Side-chain changes in a minibinder against a universal stress protein

The starting design was a minibinder of 63 residues that laid two helices against a largely helical patch of its target, a universal stress protein.

The binder began with this sequence: NKEIEELFEENKDNLEIFATLMPQLKQAAKEGKLESVETTSKIMEGIAGDFLRKLSEILEKHQ

The target had this sequence: MKTILVPIDGSANSERALLKAKELADCLGSKIIVLNVISVRSTVSYYHFNARLAQDSMALDWPEIIKKTKADSQELLDKAKEMLGDSNVETVMLEEYGEEMARSIVNFANECGADLIVMGSNGLGSLSKRLYMGSVTTRVLHITDKPVLVIQ

In silico complex, binder last:
């Protein structure tokens, strides 16, 4: 076990997954790669249709919107690195313009040679939805042939 | 063709976004806003690429 991949989204579930990955990595001497995938298409869809509802669609500044999204991602990755302390940690921000989130995670796991993917059971903020496995986690389980540890 | 019609319906919001990005790209180019041109074109490429890949998959099934 040399490399553990931990996709995060800032949810409590992803933070629990990160801390569990730390426990495993510290025991096994593994490297942790913390991944945040920015779904640019989802971001664009969100701003486009919400600006349209507000009748302000012509004022959208995509470079600034993407810049803000990347800044939020960097803060998330910085916090994750702080939580892991002395662990052997690398953080990765992936801007995805065309591919779905789960496929992006699996493709990156293959590219970086991850031996294990550690994920939260869902990334939804509502308590009632924490009882369901998230669609991204479920999709990763269907796509990858790598071991996946799902943290409830 | 039913599958192709369904593909267009499933992607109509993304195609609407693509259609609105074209004039924004042209305006950014006219204004010399190179970062806006780059970002907008990457977004358009992502939408078009995903749509065209799905369309190609349907067409391959019928050959």
């Amino acid at each position: 076990m040399k490399t553990i991949l931990v996709p995060i989204d800032g949810s409590a579930n992803s933070e629990r997954a990160l801390l569990k990955a730390k426990e495993l990595a510290d025991c096994l001497g593994s490297k942790i790669i913390v991944l945040n995938v920015i779904s640019v298409r989802s971001t664009v869809s969100y701003y486009h249709f919400n600006a349209r509802l507000a009748q302000d669609s012509m004022a959208l500044d995509w470079p600034e919107i993407i810049k803000k999204t990347k800044a939020d991602s960097q803060e998330l990755l910085d916090k994750a690195k702080e939580m892991l302390g002395d662990s052997n940690v690398e953080t990765v921000m992936l801007e995805e313009y065309g591919e779905e989130m789960a496929r992006s995670i699996v493709n990156f796991a293959n590219e970086c040679g991850a031996d294990l993917i550690v994920m939260g059971s869902n990334g939804l903020g509502s308590l009632s939805k924490r009882l369901y496995m998230g669609s991204v986690t479920t999709r990763v389980l269907h796509i990858t042939d790598k071991p996946v540890l799902v943290i409830q | 063709n039913k599958e192709i019609e369904e593909l267009f319906e499933e992607n109509k919001d993304n195609l609407e976004i693509f259609a609105t990005l074209m004039p924004q790209l042209k305006q950014a180019a006219k204004e010399g806003k190179l970062e806006s041109v780059e970002t907008t074109s990457k977004i358009m490429e992502g939408i078009a690429g995903d749509f065209l890949r799905k369309l190609s998959e349907i067409l391959e099934k019928h050959q």

Along the binder's first helix, D13 rested on target F49, and E16 formed a salt bridge with target R52. Binder I17 lay against target S45, H48 and F49, with T20 also meeting H48. Further along, binder L21 touched target W62, and Q24 hydrogen-bonded to that same tryptophan.

On the second helix, binder E35 met target P63, and T39 met target W62 and P63. Binder K42 leaned on target Y97, I43 sat among target V44, W62 and Y97, and D50 made a salt bridge with target R41.

All structures and outcomes here were computed, and none was verified by measurement. Each step was made on the best design so far, called the reference, and compared with it.

In the first step, the I17V/P23K changes boosted predicted affinity for the target. The smaller V17 kept target H48 and F49 but let go of S45, while K23 grazed target M58. Binder L21 gained target V44, and Q24 gained target M58 and a hydrogen bond to the backbone of S57. Removing a proline may have let the helix settle, although this step did not separate the two changes. The variant became the reference.

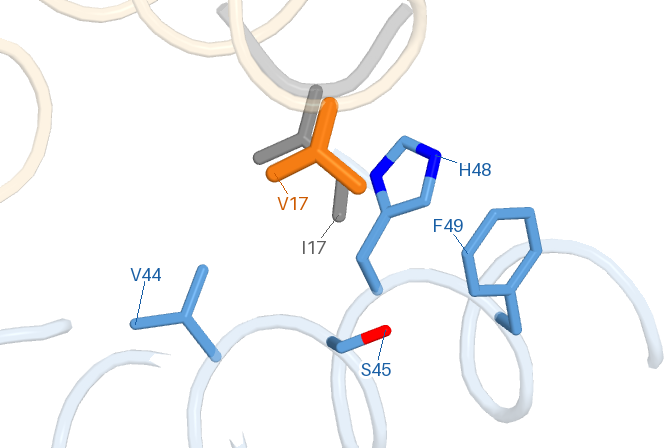
Binder I17V beside target V44, S45, H48 and F49, with the old side chain gray, the new one orange and target residues blue. The close-ups each come from a single predicted structure, whose polar contacts are dashed; the text goes by what most predictions agree on, which may be fewer bonds.

With T39I/K42I, the modelled complex seemed more loosely bound, and the pair was dropped. Binder I39 still met target W62 and P63, and I42 still met target Y97, so the contacts did not explain the loss. Making these positions more hydrophobic had brought no new partners.

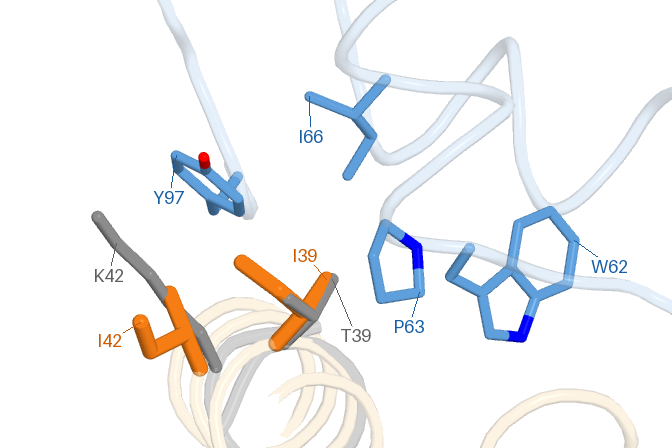
Binder T39I/K42I with target W62, P63, I66 and Y97.

The V17N/L21Y variant was predicted to engage the target far less strongly than the reference did, and was discarded. Binder V17 had covered target H48 and F49, and L21 target V44 and W62, but the variant could not be placed reliably. A polar amide against the rings, or a bulky tyrosine in the leucine's space, could have been responsible.

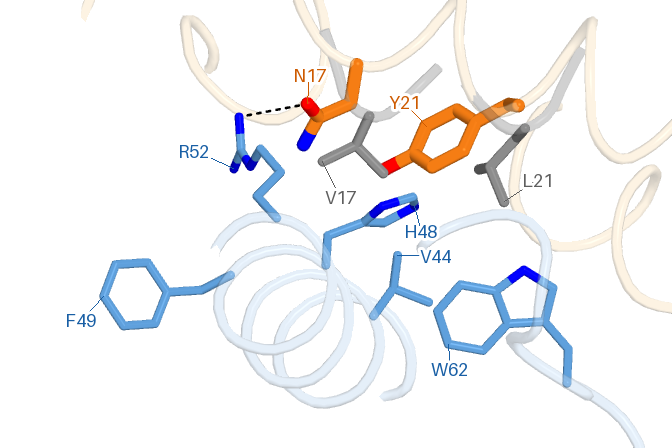
Binder V17N/L21Y with target V44, H48, F49, R52 and W62.

The binder with D13H/G46P was a far weaker predicted hit than the reference, which stayed in place. Binder D13 had touched target F49, and G46 had skimmed target Y97 and G98. Afterwards, no dependable arrangement emerged. Proline within a helix breaks backbone hydrogen bonding, making it the likelier cause, though it was not tried alone.

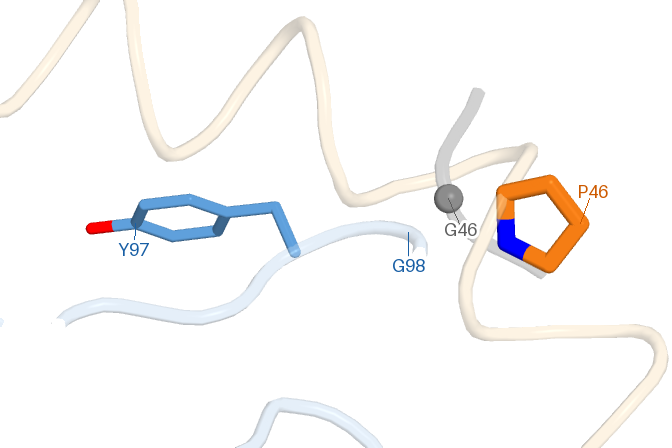
Binder G46P beside target Y97 and G98.

The N14Y/Q24I changes hurt predicted binding and were not kept. Binder Y14 lay more fully against target R41 than the asparagine had. I24 still touched target M58 and W62, but lost the glutamine's hydrogen bonds to S57 and W62, which plausibly mattered. Binder L21, Q27 and I47 also lost their hold on target V44, M58 and R41, respectively.

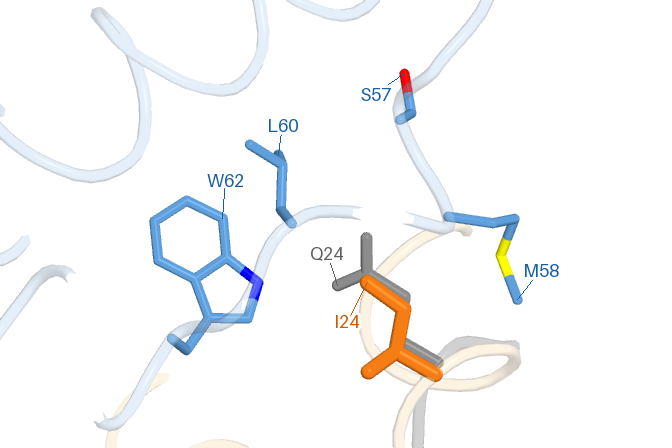
Binder Q24I among target S57, M58, L60 and W62.

The K23W change left predicted affinity about the same, so the reference kept its lysine. The tryptophan rested on target M58, which K23 had only brushed. Binder T20 also reached that methionine, but Q24 and Q27 came away from it, suggesting an exchange of contacts with no net benefit.

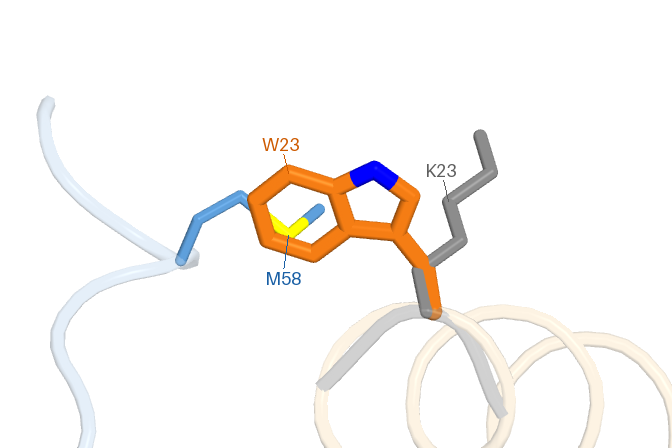
Binder K23W next to target M58.

With D13Y, the computed complex seemed about as tightly bound as the reference. Where the aspartate had met only target F49, the tyrosine spread over S45, H48 and F49 and hydrogen-bonded to the backbones of S45 and F49. However, binder V17 lost target F49 and L21 lost target V44, perhaps cancelling the gain. D13 stayed.

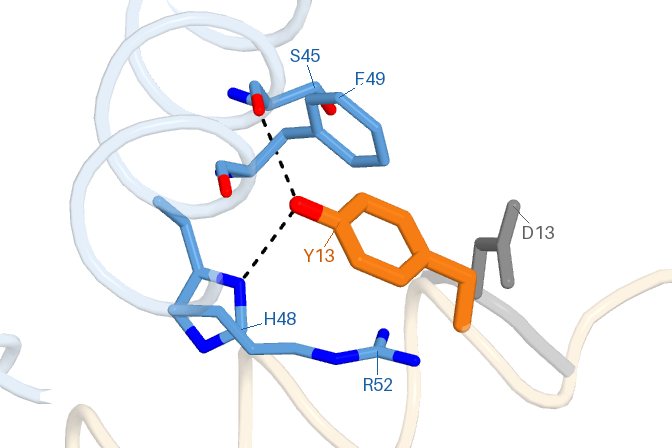
Binder D13Y with target S45, H48, F49 and R52.

The I43Y/G46F variant was expected to engage the target much less strongly than the reference, and was set aside. Binder I43 had nestled among target V40, V44, W62 and Y97, with G46 just reaching target Y97 and G98. The variant had no trustworthy placement, possibly because the new rings needed more room than this close approach allowed.

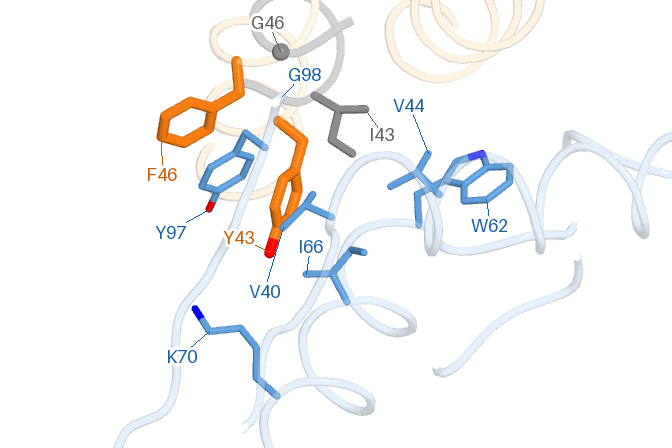
Binder I43Y/G46F with target V40, V44, W62, I66, K70, Y97 and G98.

The binder with S36M/K42Y was predicted to be a comparable hit to the reference, and did not replace it. Binder M36 extended the serine's contact with target P63 to D61 and W62, and Y42 met target Y97 as the lysine had. Binder L21, meanwhile, lost target V44. The larger side chains appeared to fit without adding any advantage.

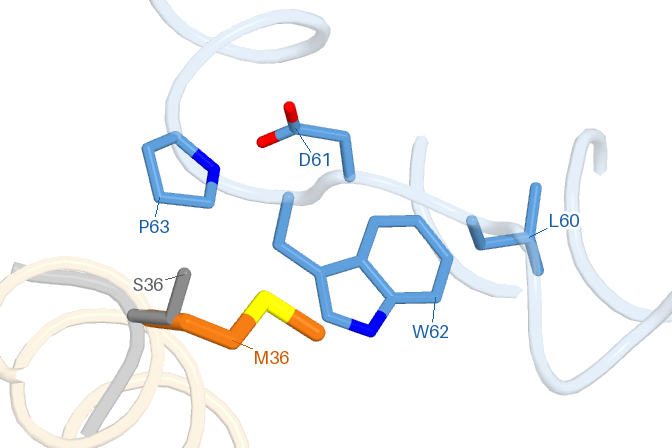
Binder S36M near target L60, D61, W62 and P63.

The A19V/L34E changes were neutral for predicted binding and were left behind. Neither binder position held a lasting contact with the target before or after, which probably explained the tolerance. Elsewhere, binder D50 settled against target R41, while L21 slipped off target V44.

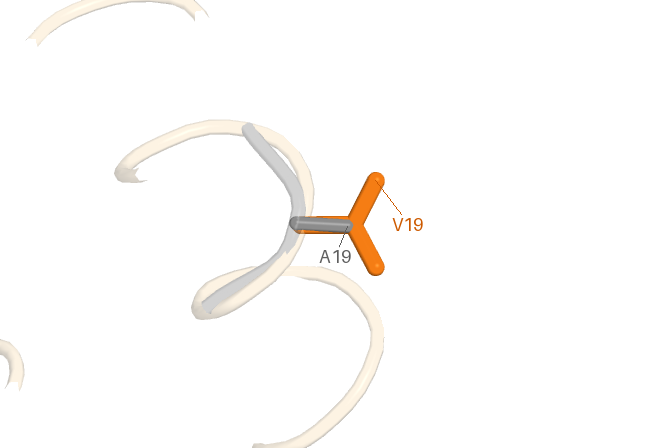
Binder A19V, with no target residue near enough to draw.

The T20D/I43N changes severely compromised predicted affinity and were rejected. Binder T20 had rested on target H48, and I43 had filled the space between target V40, V44, W62 and Y97. The variant's position on the target was uncertain. Burying a polar asparagine in that hydrophobic cluster was probably costly, although the new charge at position 20 may have contributed.

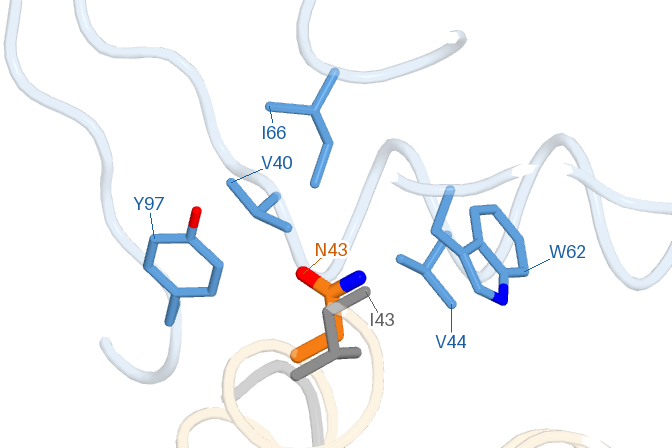
Binder I43N, laid onto the earlier design's pose, with target V40, V44, W62, I66 and Y97.

With T40W/E57D, the modelled complex seemed far more loosely bound, so the reference stood. Binder T40 had lightly touched target W62, whereas E57 had no regular partner on the target. No reliable binding geometry was found for the variant. Crowding between the new tryptophan and target W62 was a reasonable guess, but the changes were not separated.

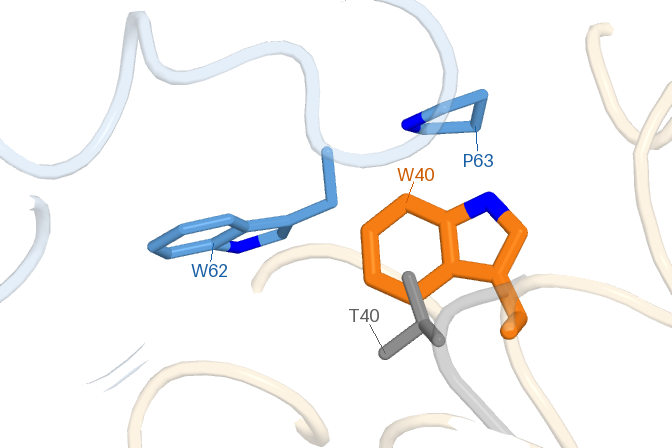
Binder T40W beside target W62 and P63.

The N14D/A19L variant was predicted to engage the target more strongly than the reference did. Binder N14 had only grazed target R41, but D14 formed a salt bridge with it. Binder D50 also lay closer against that arginine, while I47 eased away. Since L19, like the alanine, made no lasting target contact, the charge pair was the likelier explanation, though not an isolated one. Both changes entered the new reference.

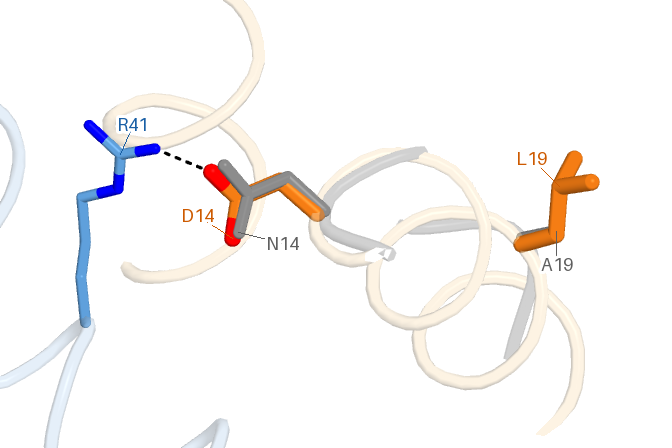
Binder N14D/A19L with target R41.

The binder with T40A was a weaker predicted hit than this reference, and the threonine was retained. Alanine gave up the light contact with target W62. Together with the earlier tryptophan variant, this suggested that the position needed enough side chain to reach the target but had limited room.

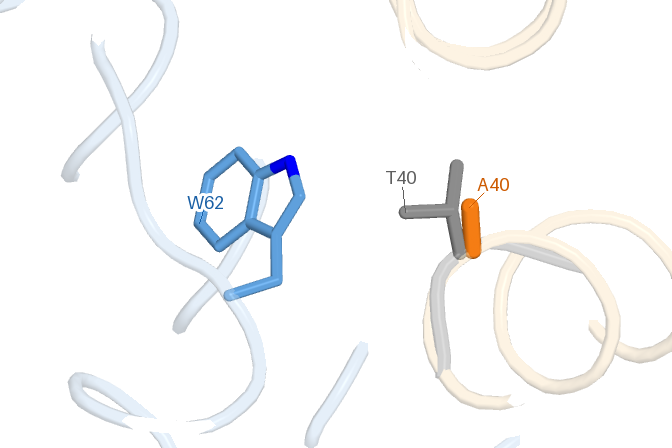
Binder T40A next to target W62.

The Q27K change was neutral for computed binding and was not adopted. Glutamine and lysine both lay against target M58, presumably through their methylene groups, so the chemistry at the tip seemed to matter little. Binder E16 gained some contact with target R52, without evident benefit.

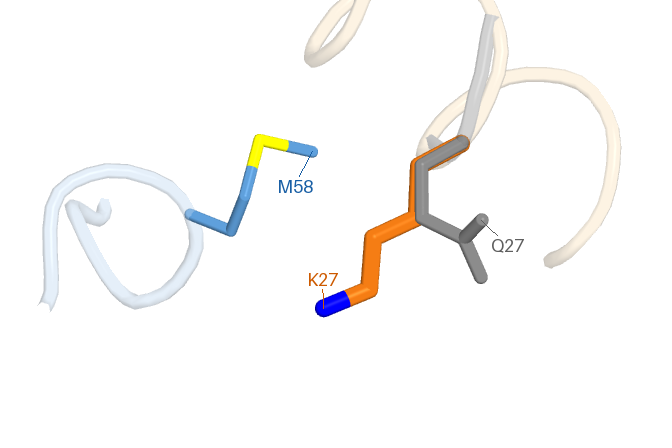
Binder Q27K beside target M58.

The K42V change compromised predicted affinity, and the lysine stayed. Valine still touched target Y97, and binder D50 gained target G98, so the contacts offered no clear cause. However, the earlier isoleucine variant had also lost ground, while the tyrosine variant had held level. Those carried other changes, but the pattern hinted that beta-branched side chains suited this helical position poorly.

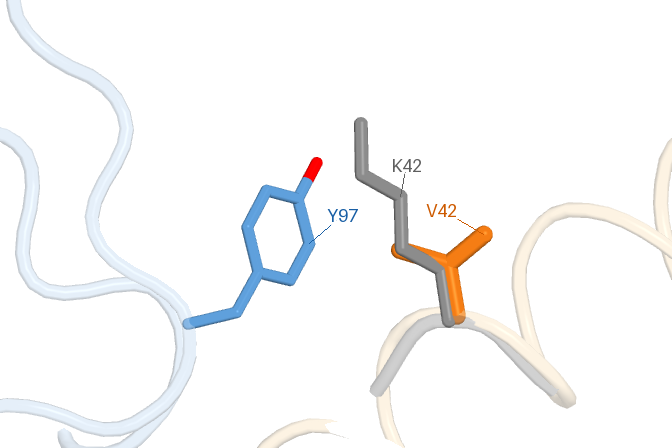
Binder K42V against target Y97.

With A29V, the predicted complex seemed just as tightly bound, and the reference was unchanged. Neither alanine nor valine made a persistent target contact at this binder position, so the added bulk apparently had nothing to act on.

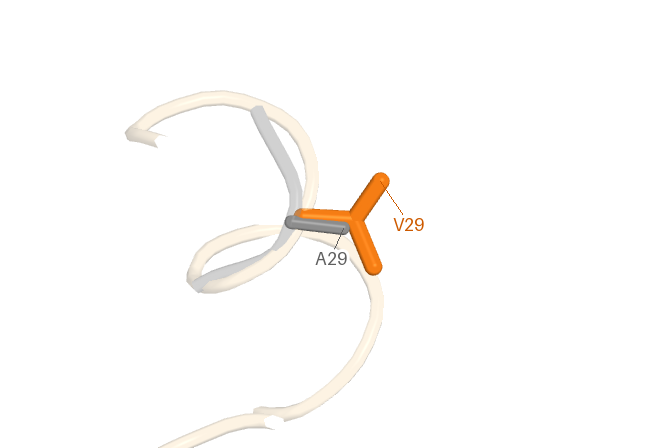
Binder A29V, with no target residue close enough to show.

The I47F variant was predicted to engage the target far more strongly than the reference did, and took its place. The isoleucine had only skimmed target R41 and Y97, whereas the phenylalanine lay against target R41 and V44. Binder E16 and T40 also gained contact with target R52 and W62, respectively. This change came alone, so the credit was its own. The ring probably filled spare space, offering a flat face to the arginine and a hydrophobic surface to the valine.

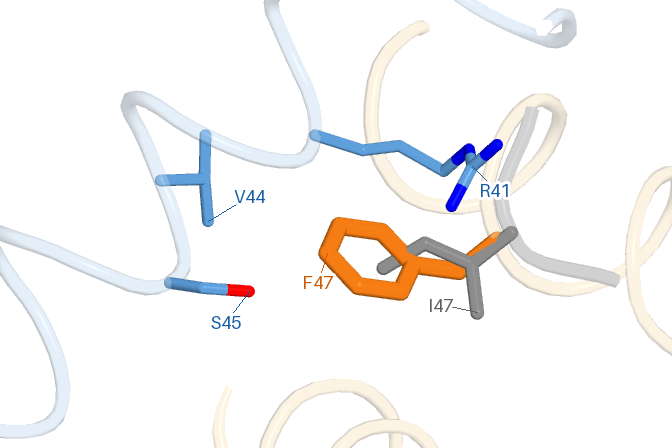
Binder I47F with target R41, V44 and S45.

The binder with V17I was a comparable predicted hit to the reference, so valine remained. Restoring the original isoleucine recovered target S45 alongside H48 and F49, while binder L21 lost target V44. The tie suggested that the first step's gain had owed more to P23K, although the surrounding design had since changed.

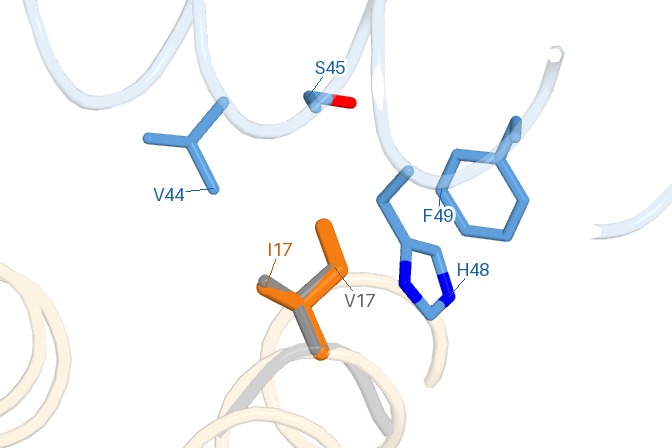
Binder V17I with target V44, S45, H48 and F49.

The best design overall therefore carried N14D/I17V/A19L/P23K/I47F. Its interface was modelled with confidence, and its predicted binding was far better than that of the starting design.

Its sequence was: NKEIEELFEENKDDLEVFLTLMKQLKQAAKEGKLESVETTSKIMEGFAGDFLRKLSEILEKHQ

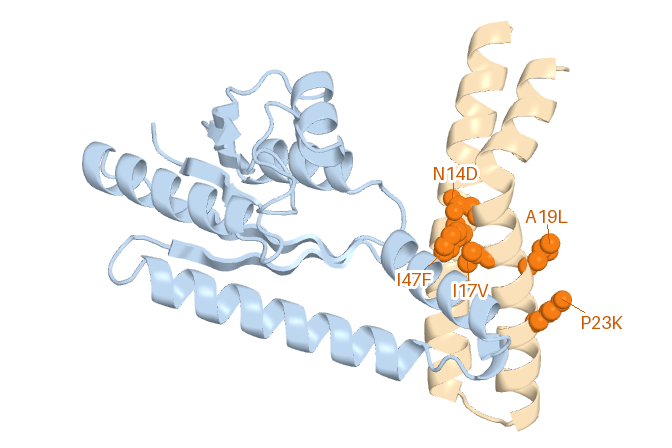
The whole final complex, with the target pale blue, the binder pale orange and side chains that differ from the start as orange spheres.

What, then, did this target want from a binder? The predictions favored hydrophobic side chains over target V44, W62 and Y97, supplied by binder L21 and I43, and most clearly an aromatic ring at binder position 47 against target R41 and V44. They accepted valine or isoleucine at binder position 17, against target H48 and F49, and preferred a modest threonine at position 40. Around that core, the favored design set acidic binder residues against the target's arginines, D14 and D50 at R41 and E16 at R52. It also kept binder Q24 for hydrogen bonds to target S57 and W62, and a long side chain at position 42 against target Y97.

The predictions argued against shrinking binder position 40 or placing a beta-branched residue at 42. With less certainty, because the changes came in pairs, they also disfavored proline within the helices, polar residues at binder positions 17 and 43, a purely hydrophobic residue at 24, and large rings at 21, 40, 43 or 46. Extra contact at the rim, by itself, brought no predicted gain.